# Fitting a nanobody to a CRM domain-containing protein

A tryptophan on a β-strand is the most distinctive residue of this site, offering a broad aromatic surface near polar and charged side chains. It belongs to the target, a CRM domain-containing protein from Methanomicrobiales, and the sequence shown may be just one domain of that protein. All structures and binding outcomes here are computed predictions, and none comes from an experiment.

Target sequence: MPTKYDTSGIQTLKPTIWVGKHGVTPEVAGEIRAQLEVRDMIKIKWLKNTPMDPLAVVNGTGGVVVATRGRTMVIARKRG

Starting nanobody: EVQLVESGGGLVQPGGSLRLSCAASGFTFSIQAMYWVRQAPGKGLEWVSEIEAFEGETKYPDSVKGRFTISRDNAKNTLYLQMNSLRPEDTAVYYCAKIALGYGPGGFDYRGQGTLVTVSS

This is the structural model for those sequences.
Amino acid sequence: MPTKYDTSGIQTLKPTIWVGKHGVTPEVAGEIRAQLEVRDMIKIKWLKNTPMDPLAVVNGTGGVVVATRGRTMVIARKRG
Amino acid sequence: EVQLVESGGGLVQPGGSLRLSCAASGFTFSIQAMYWVRQAPGKGLEWVSEIEAFEGETKYPDSVKGRFTISRDNAKNTLYLQMNSLRPEDTAVYYCAKIALGYGPGGFDYRGQGTLVTVSS
């Protein structure tokens, strides 16, 4: 079964959104959703001392967390 | 609605300086990387500078490194580009942008109308 998400080249994506000490706020989730309307995948970066929270991302945006590396997280638009 | 409005362009002699500004609205400015790009007459877009969210790291191509400085004021939702030691080849329309997909056509989802910088004797 073909994969829904092409993860080749995700290491070359540049982060576009940073998550600060308040976590995945409505503002952060809203911006992730807006970017996923025009991009298949985005990379976000979590500031130091902010616990990374994939569940908050999924619940707040409906996106799919397809990779994490260090302080970065790659989120894809959910596909049917 | 996302809006980006550039200003501060003008005519300047080689070796001179200009400071560009970009007023941003319609999105949460402080959590995003922001960019300056430029388009010289008859050419494609060229990436000029990047600043990470909050007050994060800055990046420049070799063509402007040491001469240009990007900065941001998150309280005022404003992006800046300080340009020093200007050269005729810096002549271009300068745009601020968010969401870099790359540095070619279609590489920036949102950009303003631009501000013209002309460097000439």

Residues are numbered sequentially along each chain, without an antibody numbering scheme. At the start, binder A33 in CDR1 and E52, A53 and F54 in CDR2 surround the tryptophan, target W18, while binder I31 forms a backbone hydrogen bond with it. Binder E50 and K98 form salt bridges with target K14 and E31, respectively. In CDR3, binder I99 and L101 rest against target Q35 and R39.

Every mutation is made in the binder. Each mutant is built from and compared with the incumbent, the best design so far.

## 1. Q32→F

The Q32→F mutant is predicted to bind more weakly. The CDR1 glutamine lies against target E31, on a helix, and hydrogen bonds to it. Phenylalanine cannot make that bond and puts a bulky ring beside a carboxylate. Crowding is a plausible cause, although the mutant has no reliable pose to confirm it. The starting design remains the incumbent.

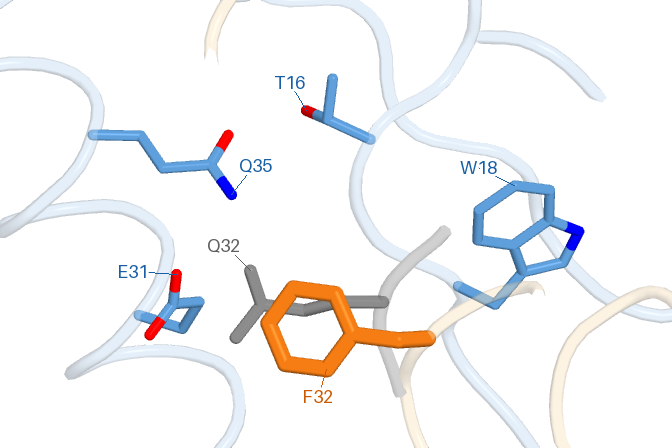
Q32→F near target T16, W18, E31 and Q35, with the old side chain gray, the new one orange and the target residues blue. Here and below, any dashes link polar atoms that lie close in one sampled model; the text counts only contacts that most of the models share.

## 2. Q32→K, A33→G, E52→D and I99→S

Together, Q32→K, A33→G, E52→D and I99→S are predicted to impair binding. In the incumbent, binder Q32 bonds to target E31, binder A33 and E52 touch target W18, and binder I99 meets target Q35. Lysine adds a charge, while the other replacements shorten side chains and may thin the packing. The mutant cannot be placed with confidence, no single mutation can be blamed, and all are discarded.

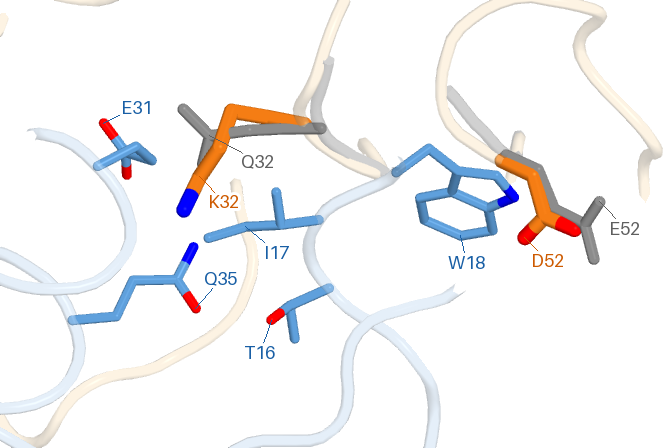
Q32→K and E52→D, laid onto the incumbent's pose near target T16, W18, E31 and Q35.

## 3. A33→V, A53→V, L101→I and D109→N

Predicted affinity is lower with A33→V, A53→V, L101→I and D109→N. Both binder alanines sit against target W18, where branched valines may not fit. In CDR3, the mutations reshape the residue touching target R39 and neutralize an aspartate that grazes target V38 and R39. The new contacts are uncertain, and the incumbent stands.

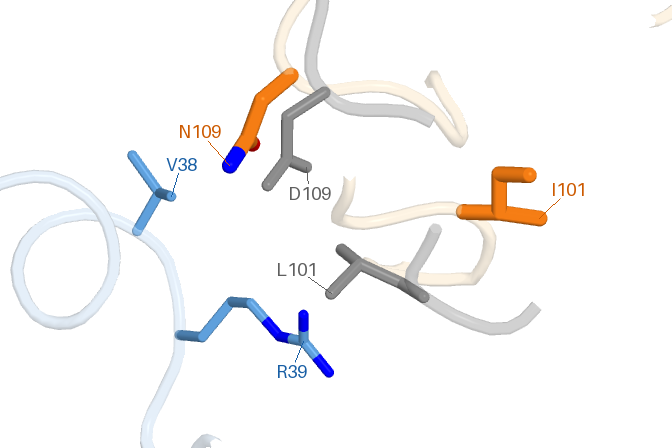
L101→I and D109→N, laid onto the incumbent's pose beside target V38 and R39.

## 4. F54→M, I99→F, L101→R and D109→Y

The combination of F54→M, I99→F, L101→R and D109→Y is predicted to bind worse. It removes the binder ring lying against target W18 and L47, adds rings near target Q35 and V38, and introduces a positive charge beside target R39. Lost packing, crowding or repulsion could each contribute, but no dependable pose emerges to distinguish them. None of these mutations is kept.

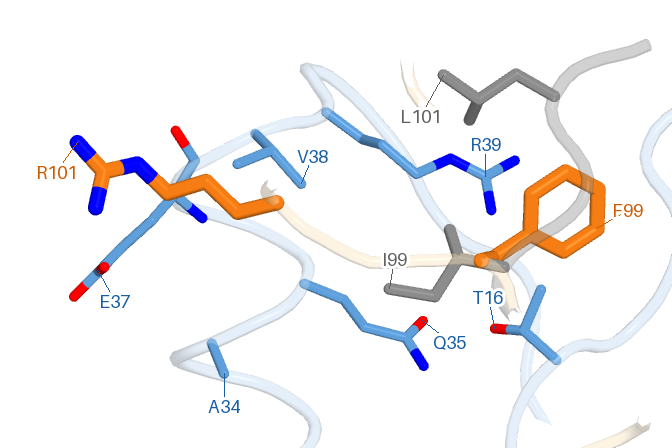
L101→R and I99→F, laid onto the incumbent's pose near target T16, Q35, V38 and R39.

## 5. I99→L

I99→L is predicted to improve binding. Isoleucine in CDR3 rests on target Q35, whereas leucine only brushes target T16, and the nanobody shifts. Binder I31 gains contact with target I17, binder F54 with target V19, and binder L101 with target Q35. The salt bridge from binder K98 to target E31 is lost.

Leucine has the same volume as isoleucine but branches farther from the backbone. That difference in shape may let the loops settle more favorably, with the benefit appearing away from the mutation. This mutant becomes the incumbent.

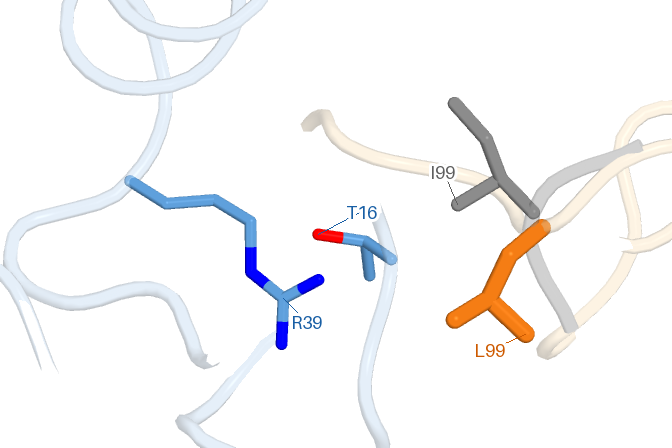
I99→L near target T16 and R39, with the old binder laid onto the new pose.

## 6. A33→M, F54→N, L101→Q and G107→N

With A33→M, F54→N, L101→Q and G107→N, predicted affinity is much lower. Binder A33 touches target W18, binder F54 covers target W18, V19, G20 and L47, and binder L101 spans target Q35 and R39. Binder G107 has no stable partner. Enlarging the alanine and making the hydrophobic residues polar could disrupt the fit, though the mutant's placement is unresolved. The incumbent is unchanged.

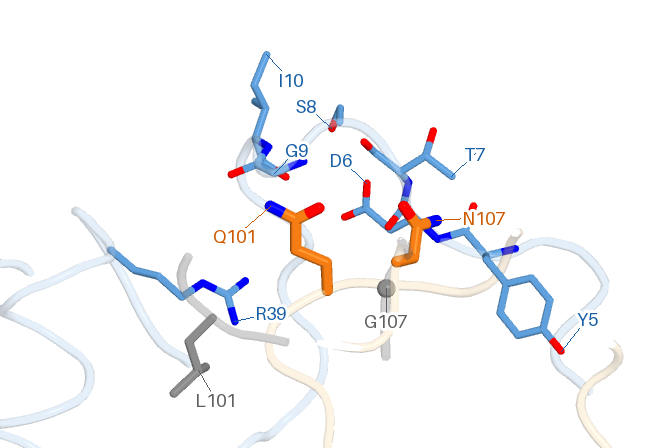
L101→Q and G107→N, laid onto the incumbent's pose with target Y5 through I10 and R39.

## 7. I31→S

The I31→S mutant is predicted to bind far more weakly. This CDR1 isoleucine nestles among target I17, V28 and E31 while its backbone bonds to that of target W18. Serine could in principle keep the backbone bond, yet it yields no convincing pose. The hydrophobic side chain probably helps hold the loop in position for that bond, and it is retained.

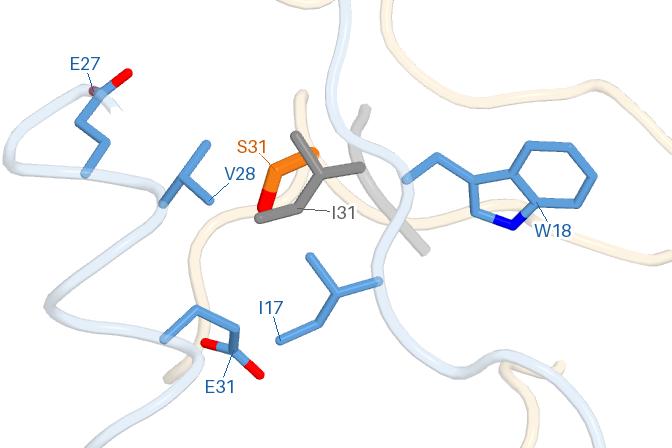
I31→S among target I17, W18, E27, V28 and E31.

## 8. Q32→T, L101→V, G107→D and D109→E

The mutant carrying Q32→T, L101→V, G107→D and D109→E is predicted to bind much more tightly. Binder T32 lies against target E31 in place of the glutamine's hydrogen bond. Binder V101 keeps the contact with target R39 but leaves target Q35. Binder D107, like the glycine, has no lasting contact, while binder E109 just reaches target V38 and R39.

The pose shifts again. Binder K98 regains its salt bridge with target E31, binder Y103 both leans on and hydrogen bonds to target K14, and binder F54 leaves target V19. The gain may come from this repositioning, but it cannot be assigned to any one mutation. All four pass into the new incumbent.

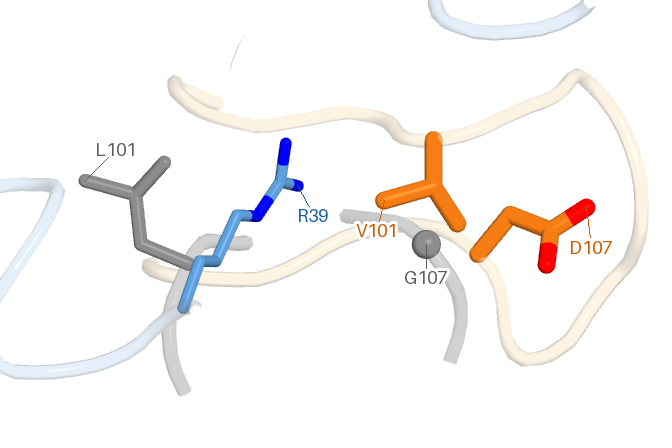
L101→V and G107→D with target R39, the old binder laid onto the new pose.

## 9. L99→Y

L99→Y is predicted to impair binding severely. In the current pose, the leucine touches both target T16 and Q35, whereas tyrosine keeps only the latter contact. A long, rigid ring probably fits poorly into this space between strand and helix. Leucine stays.

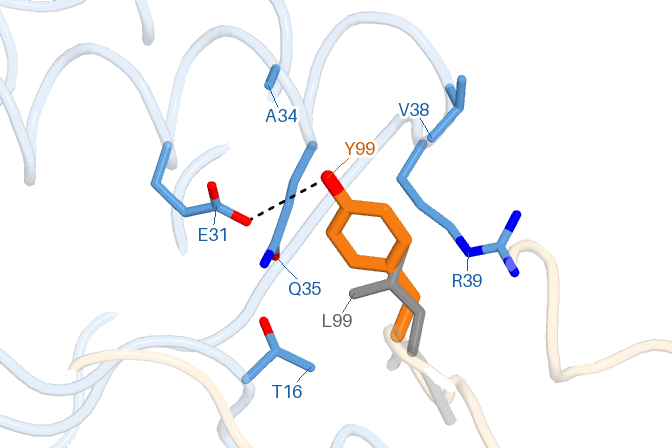
L99→Y near target T16, E31, Q35 and R39.

## 10. E52→M

Predicted affinity is lower with E52→M. Glutamate and methionine both lie against target W18, and in the mutant binder E109 even gains contact with target V38 and a salt bridge with target R39. These contacts do not explain the result. A more hydrophobic neighbor for a tryptophan is not automatically favored, and the incumbent keeps its glutamate.

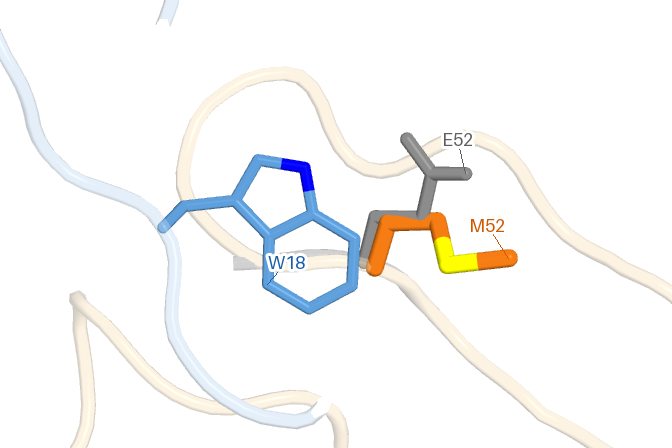
E52→M beside target W18.

## 11. T32→V

The T32→V mutant is predicted to bind better. Valine has nearly the shape of threonine, with a methyl replacing the hydroxyl, and it still touches target E31. Binder T28 now meets target E27, and binder E109 forms a salt bridge with target R39, although binder I31 loses contact with target I17.

A glutamate has nonpolar carbons as well as a charged tip, so compact packing may suit this position better than hydrogen bonding does. V32 is carried into the new incumbent.

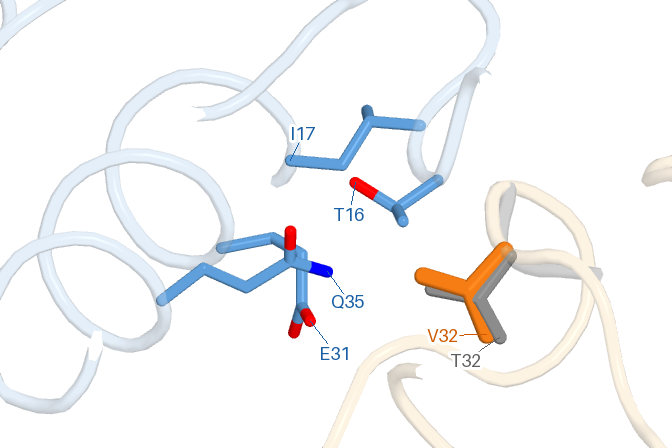
T32→V near target T16, I17, E31 and Q35.

## 12. V32→F, L99→I, V101→L and E109→D

Combining V32→F, L99→I, V101→L and E109→D is predicted to impair binding greatly. A ring replaces the compact valine beside target E31. The CDR3 residues contacting target T16, Q35 and R39 revert to their starting identities, which shortens the acid in the salt bridge with target R39. No trustworthy pose results. The loss agrees with mutants 1 and 5, but the causes cannot be separated, and the incumbent holds.

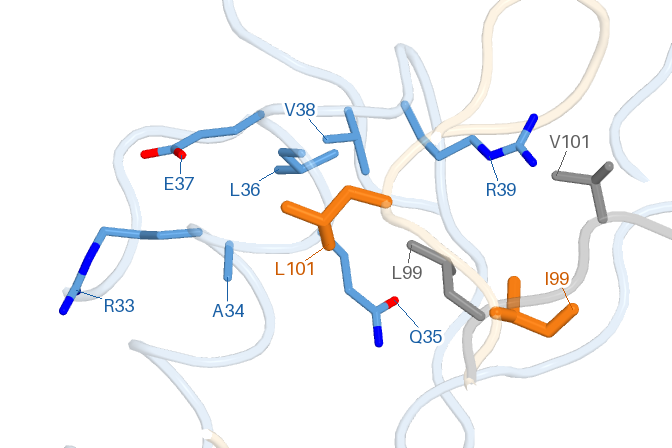
V101→L and L99→I, laid onto the incumbent's pose along target R33 through R39.

## 13. A53→W

With A53→W, the nanobody is predicted to bind far worse. The CDR2 alanine already sits directly against target W18, so there is probably no room for an indole ring. The mutant has no well-defined placement, which leaves the clash an inference. Alanine is retained.

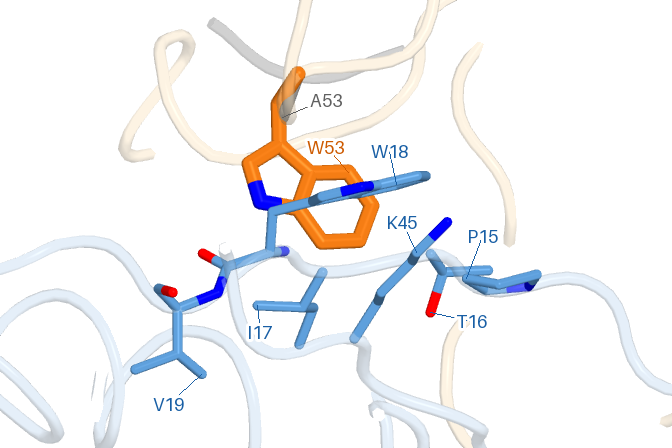
A53→W, laid onto the incumbent's pose near target P15 through V19 and K45.

## 14. F54→H

Predicted affinity is much lower with F54→H. Phenylalanine contacts target W18, G20 and L47, but histidine holds only the last of these. New contacts from binder E109 and Y110 to target V38 do not make up the difference. The smaller, more polar ring appears to cover this hydrophobic patch poorly, and the incumbent keeps phenylalanine.

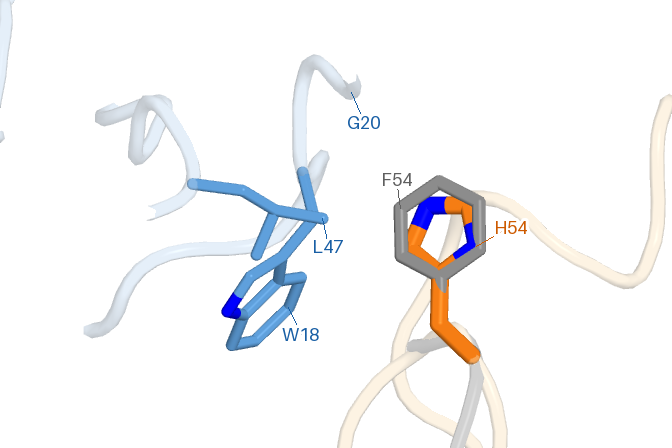
F54→H beside target W18, G20 and L47.

## 15. Y110→R

The Y110→R mutant is predicted to bind more weakly. The CDR3 tyrosine only skims target V38, and arginine makes no persistent contact. However, neighboring binder E109 loses its salt bridge with target R39, perhaps because the new positive charge competes for the glutamate or alters the loop. The mutation is dropped.

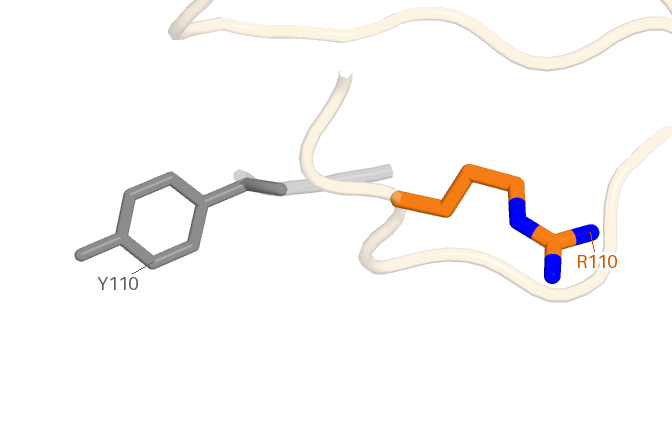
Y110→R, with the old binder laid onto the new pose and no target residue close enough to draw.

## 16. A100→K

A100→K is predicted to impair binding sharply. This CDR3 alanine lightly touches target K14 and T16. Lysine gains a backbone hydrogen bond to target R39 but brings its positive charge close to target K14. Binder Y103 loses its packing against that lysine, binder F54 leaves target G20, and the salt bridge from binder E109 to target R39 breaks. Repulsion and added bulk are likely causes, and alanine remains.

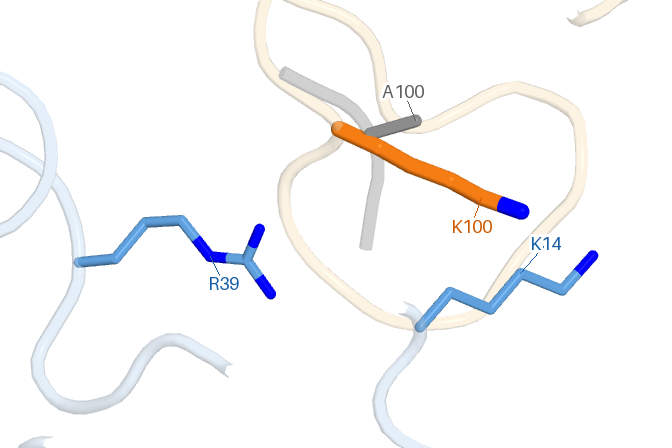
A100→K with target K14 and R39.

## 17. V32→K

The V32→K mutant is predicted to bind much more weakly. Valine rests against target E31, and although lysine offers the complementary charge, no reliable complex emerges. The target glutamate already pairs with binder K98, so another long, positive side chain may add only crowding and repulsion. The incumbent keeps valine.

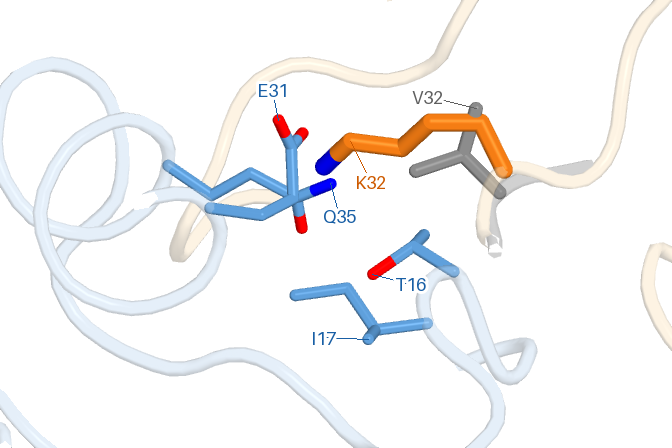
V32→K, laid onto the incumbent's pose near target T16, I17, E31 and Q35.

## What the target wants from a binder

The best design overall is mutant 11, which differs from the start by Q32→V, I99→L, L101→V, G107→D and D109→E. It is predicted to bind far more tightly than the starting nanobody, and its interface is modelled with confidence.

Final nanobody: EVQLVESGGGLVQPGGSLRLSCAASGFTFSIVAMYWVRQAPGKGLEWVSEIEAFEGETKYPDSVKGRFTISRDNAKNTLYLQMNSLRPEDTAVYYCAKLAVGYGPGDFEYRGQGTLVTVSS

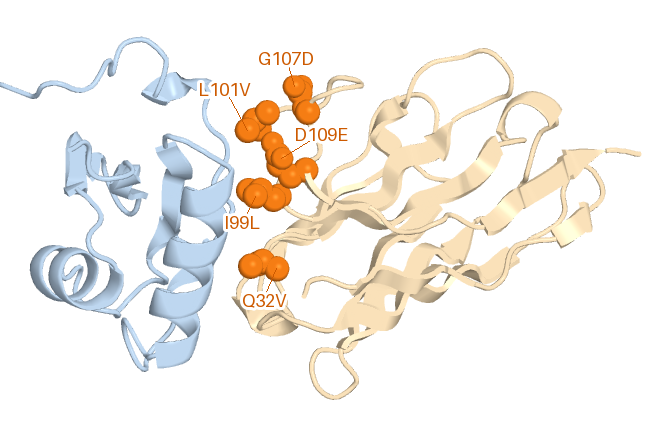
The final complex, with the target pale blue, the binder pale orange and the side chains that differ from the start as orange spheres.

Around target W18, the predictions favor a hydrophobic binder I31, a small A53 and the nonpolar ring of F54, with glutamate preferred to methionine at position 52. Binder A33 also lines this patch, although it is never mutated alone. Beside target E31, they favor a compact valine at binder position 32, with binder K98 supplying the opposite charge.

In CDR3, the predictions favor leucine at position 99, between target T16 and Q35. Binder V101 and E109 engage target R39, while binder Y103 and the CDR2 residue E50 meet target K14, though the individual contributions of these binder residues are untested.

The predictions disfavor large rings at binder positions 32, 53 and 99, smaller polar replacements at 31 and 54, and added positive charge at 32, 100 and 110.